Mutations in a minibinder against CbiX

The target was the cobalamin biosynthesis protein CbiX from a Planctomycetota bacterium, or possibly one domain of it: MLGILLVDHGSRRAEANAQLDDMAARVARLLPPGTPLATAHLDVCAPTIADGIAVLLARGCDELRVLLYFLSDGRHVREDIPGLVRAALAAHPQVRWSMGGALGPDDVLAQLMLARAGITPASSPP

The starting design was a 92-residue minibinder: GRRLSAREMLRRAERYLREMERLLRAGQYAELSRLFAEFQRLLARMAREYGPDDDDDDDDEDRRDQRVYERAYRARRRFARRVNEQLARQQQ

Predicted complex (target, then binder):
Amino acid sequence: MLGILLVDHGSRRAEANAQLDDMAARVARLLPPGTPLATAHLDVCAPTIADGIAVLLARGCDELRVLLYFLSDGRHVREDIPGLVRAALAAHPQVRWSMGGALGPDDVLAQLMLARAGITPASSPP
Amino acid sequence: GRRLSAREMLRRAERYLREMERLLRAGQYAELSRLFAEFQRLLARMAREYGPDDDDDDDDEDRRDQRVYERAYRARRRFARRVNEQLARQQQ
């Protein structure tokens, strides 16, 4: 069973951490009903990556997809998160996992930026 | 209970790191994962209590605590790198 781990950096600000919960709800609506989804923060606050993985394992997930709520990632962040995931899964060698990339750059993100500024793109889809 | 000082939290973090590195070398992954979960929660608490602050008041005590937090964060980064090096290669 596939489980989703949505990860951000974490923040002291409750409003910023609540944005991850909002994004989790939005992602869940795009997935098959009942797909296990947990949030985690890289640093600063719970739930940690280990906490989020424990939630997904307790729900019977044997495959994980890590989603990054980062606009861009330095090579540093992309290298560290796999190590933290591997440490949390070290006792569960049967669990497969992979990690997506940061959100940008991407044409969809560029279109969103223009929309937020009230600018109509020069080329429209058919 | 009593709030731990930044130095007390760093000493705890360093004890976790030493034991986790020993367990990694020994291949004792069930215990490693359990200790790692505890370690991550300790670091999150350190970051919340002693990490970078919005306050513009830059006194010596705050800078000292921030350096302790930064040391623990760098140690976690080094541990994650060691885990990658060992476990990614042993996946054959």

The site comprised the target's helical stretch from H76 to A90, the neighbouring segment from L42 to D51, and a loop carrying R12 and R13. The binder laid its second and third helices against this surface, with the acidic loop between them near the two arginines. All structures and effects on binding described here were computed, not measured. Each variant was made from the running best, initially the starting design.

The first variant, L43I with A44K and E49Q in the second helix, was a much poorer predicted binder. Binder A44 had rested against target C45, while L43 and E49 only grazed the target. The variant could not be placed reliably. Lysine may have been too large for position 44, but that mutation was not tried alone.

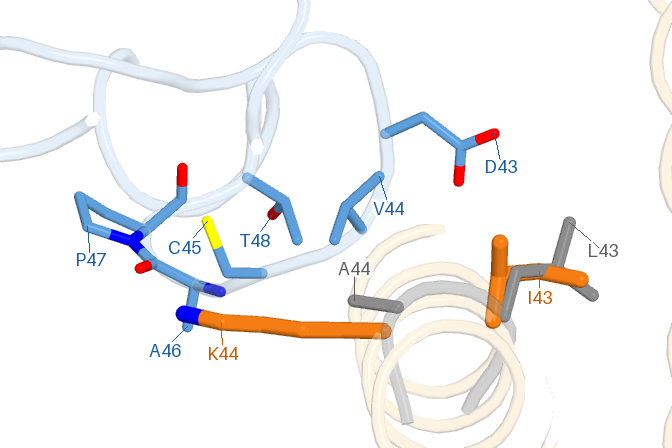
A44K and L43I laid onto the earlier design's pose near target D43 to T48, with old side chains gray, new ones orange and target residues blue. Throughout, dashed lines are the polar contacts of just the one model drawn; the text counts only contacts that most of the models share.

L87I, in the third helix, made predicted binding much weaker. Leucine had packed against target R86, which isoleucine hardly reached, and a new hydrogen bond from binder Y73 to target D80 did not compensate. Branching closer to the backbone probably suited this contact less well.

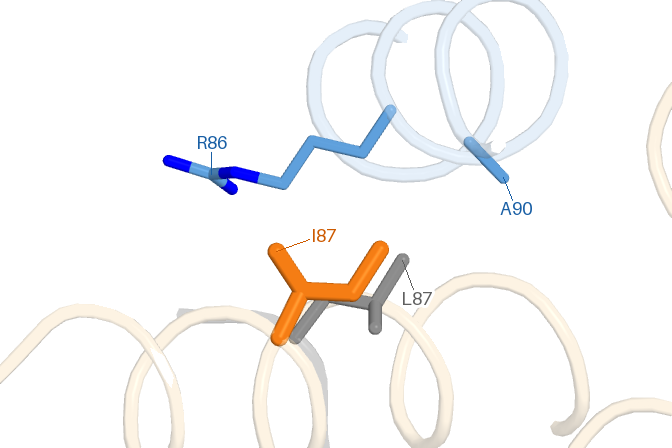
L87I with target R86 and A90.

With R48M, E49Q and A80Y, the modelled interaction got much weaker. Binder M48 lay against target R12, and Q49 remained peripheral. In the third helix, A80 had sat on target G83, whereas tyrosine also reached target D80 and L84. Meanwhile, binder F36 lost target A50 and A88, suggesting that the bulky ring wedged the surfaces apart, although its effect was not isolated.

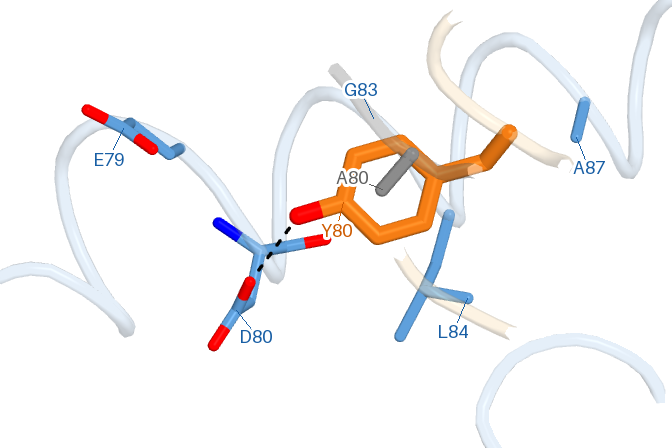
A80Y with target D80, G83 and L84.

R48E, in the second helix, was predicted to bind more tightly and became the running best. The residue kept its backbone hydrogen bond to target R12, and binder S33 gained one to the backbone of target A88. Replacing a positive charge with a negative one near R12 plausibly helped, though no salt bridge appeared.

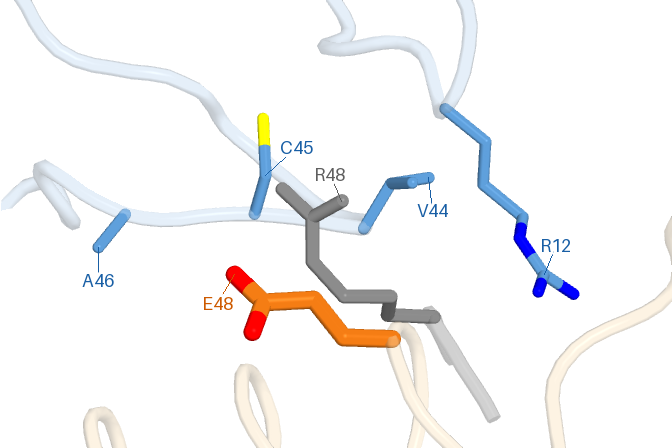
R48E with target R12, V44, C45 and A46.

The predicted effect of G51W, in the binder's loop, was negative. Tryptophan packed against target R12, but the backbone hydrogen bonds from positions 51 and 48 to that arginine disappeared, as did the bond from binder Q40 to target A50. Glycine may have allowed a loop shape that presented the backbone to R12.

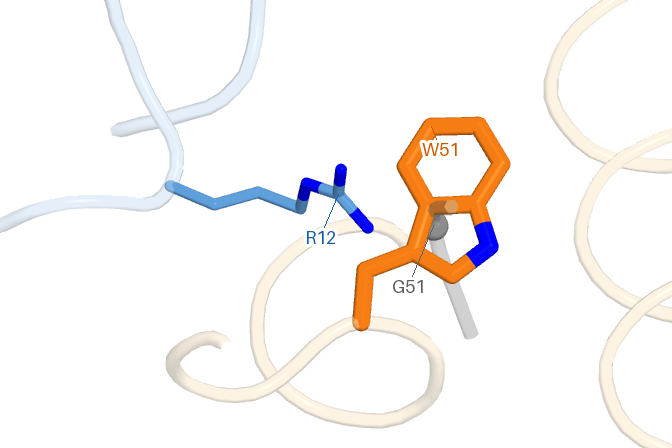
G51W with target R12.

A47P, R76A and N84D together gave a much poorer predicted binder, for which no dependable pose emerged. Binder A47 had touched target V44, R76 had engaged target L42 and L84, and N84 had hydrogen-bonded to target R86 and the backbone of E79 and G83. Any of the mutations could have been responsible: proline disrupts helices, alanine lacks arginine's reach, and aspartate lacks asparagine's hydrogen-bond donor.

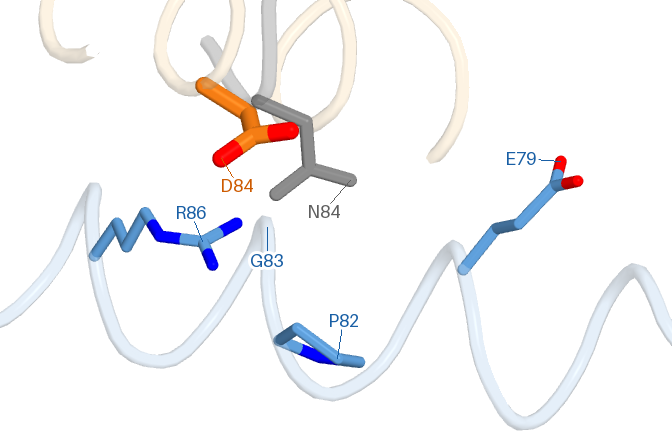
N84D with target E79, P82, G83 and R86.

Predicted binding was much weaker with F36L, R76K and R81Q. Binder F36, in the second helix, had spanned target A50, L84, A87 and A88, but leucine reached only L84 and A87, and nearby binder S33 lost hydrogen bonds. A salt bridge from K76 to target D43 and a hydrogen bond from Q81 to target E79 did not rescue the combination.

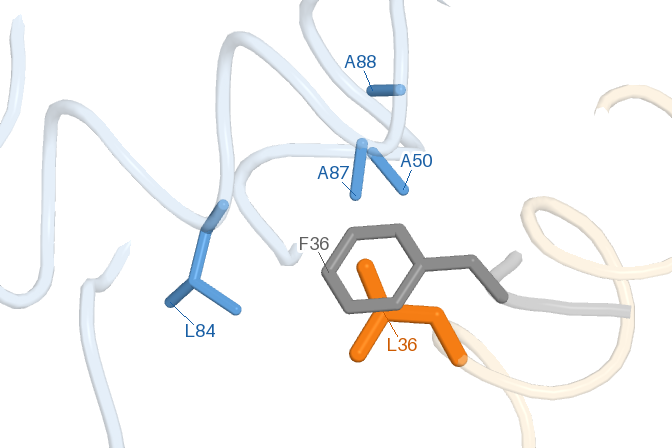
F36L with target A50, L84, A87 and A88.

F36H alone was predicted to bind much more weakly. Histidine likewise lost target A50 and A88, and binder S33 and E48 lost hydrogen bonds to target A88 and R12, respectively. A smaller, more polar ring seemed a poor match for this nonpolar patch.

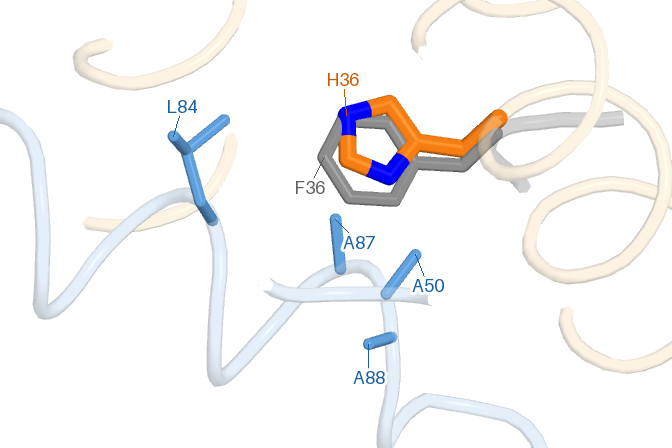
F36H with target A50, L84, A87 and A88.

F36M also made the modelled interaction much weaker. Methionine retained only target A87, and binder S33 lost much of its hydrogen bonding, despite new packing elsewhere on target A91 and W97. Since methionine is hydrophobic too, the patch probably depended on the breadth and shape of phenylalanine.

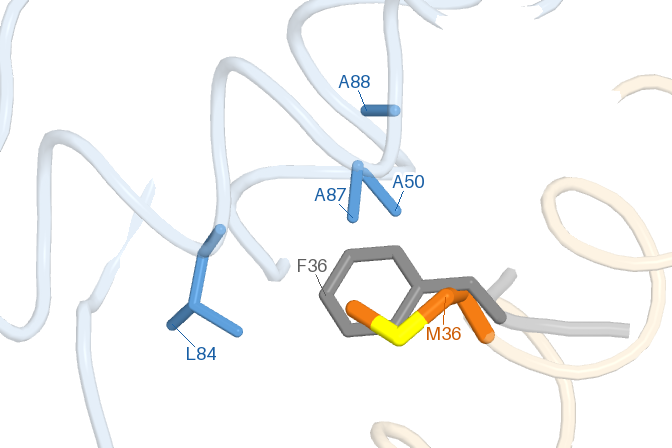
F36M with target A50, L84, A87 and A88.

A47G, late in the second helix, had a positive predicted effect and joined R48E in the running best. Glycine only brushed target V44, where alanine had packed, but binder E48 gained a backbone-to-backbone hydrogen bond with V44. Removing the methyl group may have let the main chains approach. Binder R81 also gained a salt bridge to target E79.

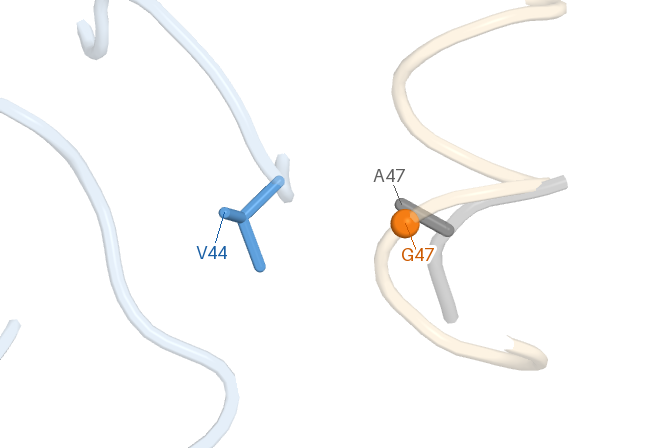
A47G with target V44.

E14R left predicted binding about the same and was not kept. This first-helix position made no lasting contact with the target in either form, which probably explains why reversing its charge mattered little.

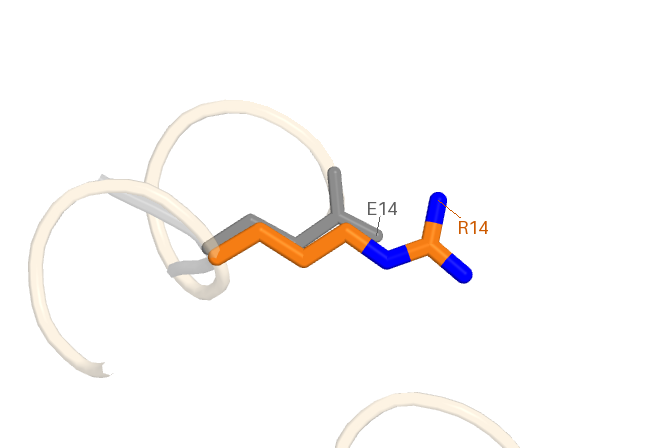
E14R, with no target residue close enough to be drawn.

D53K, R81K and A88E together had an essentially neutral predicted effect and were not carried forward. Binder position 53 traded its salt bridge to target R12 for a like-charge pairing, K81 lost the bridge to target E79, and E88 settled against target R86. Either the gains and losses cancelled or those bridges contributed little.

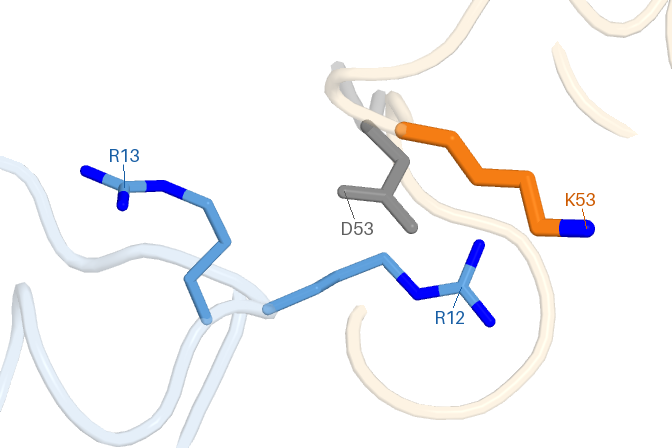
D53K with target R12 and R13.

The variant with E48G, R81Y and Q91H was predicted to bind more weakly. Binder G48 kept its backbone bonds but no longer packed against target C45. In the third helix, Y81 and H91 lost the links to target E79 and R86, respectively. Each mutation removed a contact, so none could be singled out.

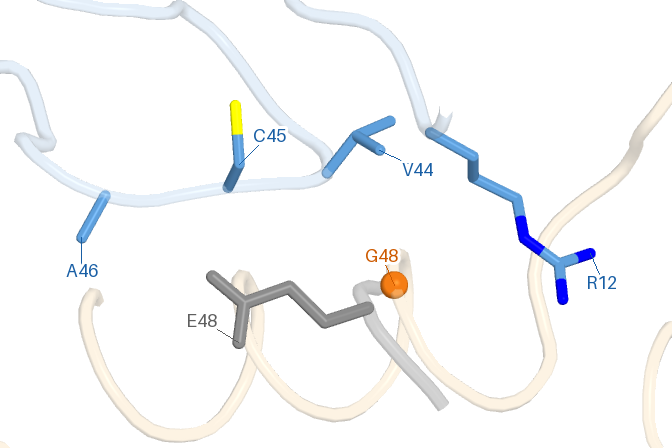
E48G with target R12, V44, C45 and A46.

E49L made no appreciable difference to the modelled interaction, and the running best stood. Glutamate and leucine both merely skimmed target R12, consistent with a side chain that did little at the interface.

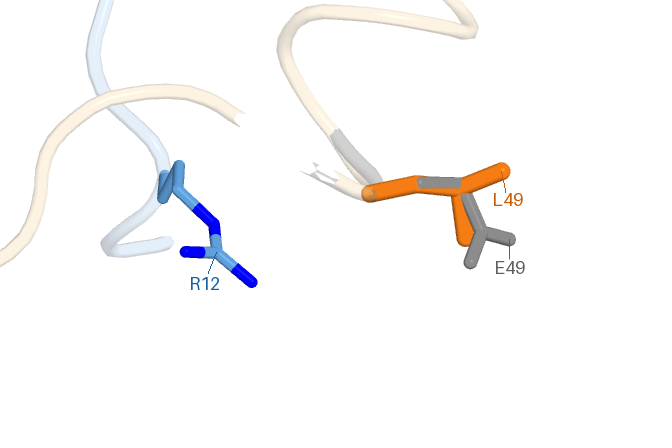
E49L with target R12.

A44E, G47Y and R77Y produced a much poorer predicted binder. Binder E44 lost target C45, Y47 packed against target R12 and V44, and Y77 gave up a salt bridge to target D80 while gaining target L42, D43 and H76. Binder S33 and F36 both lost contacts, so added bulk at positions 44 and 47 may have shifted the second helix, although the lost bridge could also have mattered.

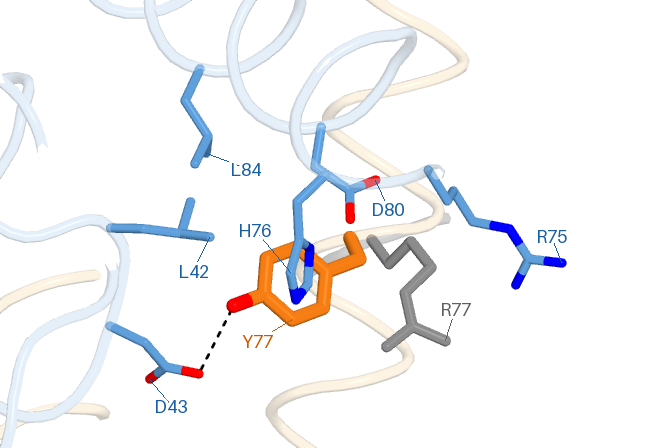
R77Y with target L42, D43, H76 and D80.

With M46F, Y73I and Q91E, predicted binding was stronger, and all three entered the running best. Binder position 46 stayed off the target, I73 packed against target D43 as tyrosine had, and E91 turned a hydrogen bond with target R86 into a salt bridge. Elsewhere, binder Q40 gained a bond to the backbone of target I49, while binder R81 lost its bridge to target E79. The new charge pair is a plausible contributor, but no variant isolated it.

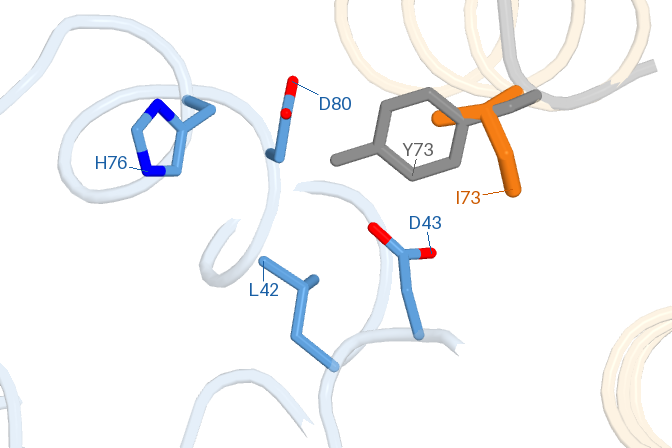
Y73I with target L42, D43, H76 and D80.

The best design overall carried M46F, A47G, R48E, Y73I and Q91E, and was predicted to bind much more tightly than the start, in a confidently modelled pose: GRRLSAREMLRRAERYLREMERLLRAGQYAELSRLFAEFQRLLARFGEEYGPDDDDDDDDEDRRDQRVYERAIRARRRFARRVNEQLARQEQ

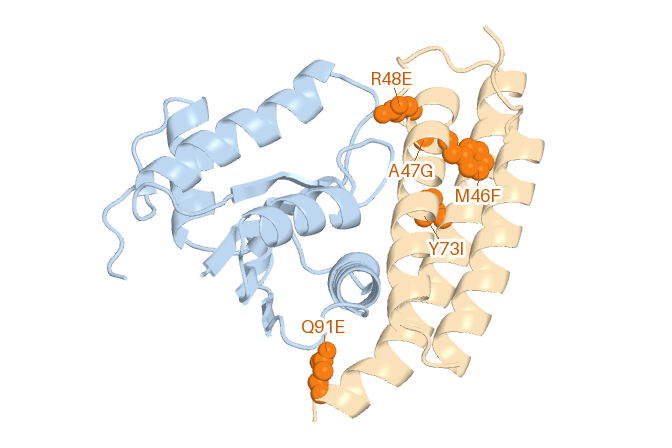
The whole final complex, with the target pale blue, the binder pale orange and side chains that differ from the start as orange spheres.

The predictions favored phenylalanine at binder position 36, covering target A50, L84, A87 and A88, with S33 and Q40 hydrogen-bonding to the target backbone on either side. Near target V44, C45 and R12, they favored glycine at binder positions 47 and 51 and glutamate over arginine at 48, in a region held largely by backbone hydrogen bonds. Small residues at binder positions 44 and 80 also seemed preferable, though that evidence came only from combined mutations.

Along the third helix, the best model paired binder R76 and R77 with the acidic patch at target D43 and D80, and surrounded target R86 with binder N84, L87 and E91. Of these, only the preference for leucine over isoleucine at 87 was tested alone. Binder positions 14 and 49 tolerated the single mutations tried. The predictions argued against smaller or more polar replacements for F36 and against bulk where the chains ran close, even when the larger side chain made new contacts of its own.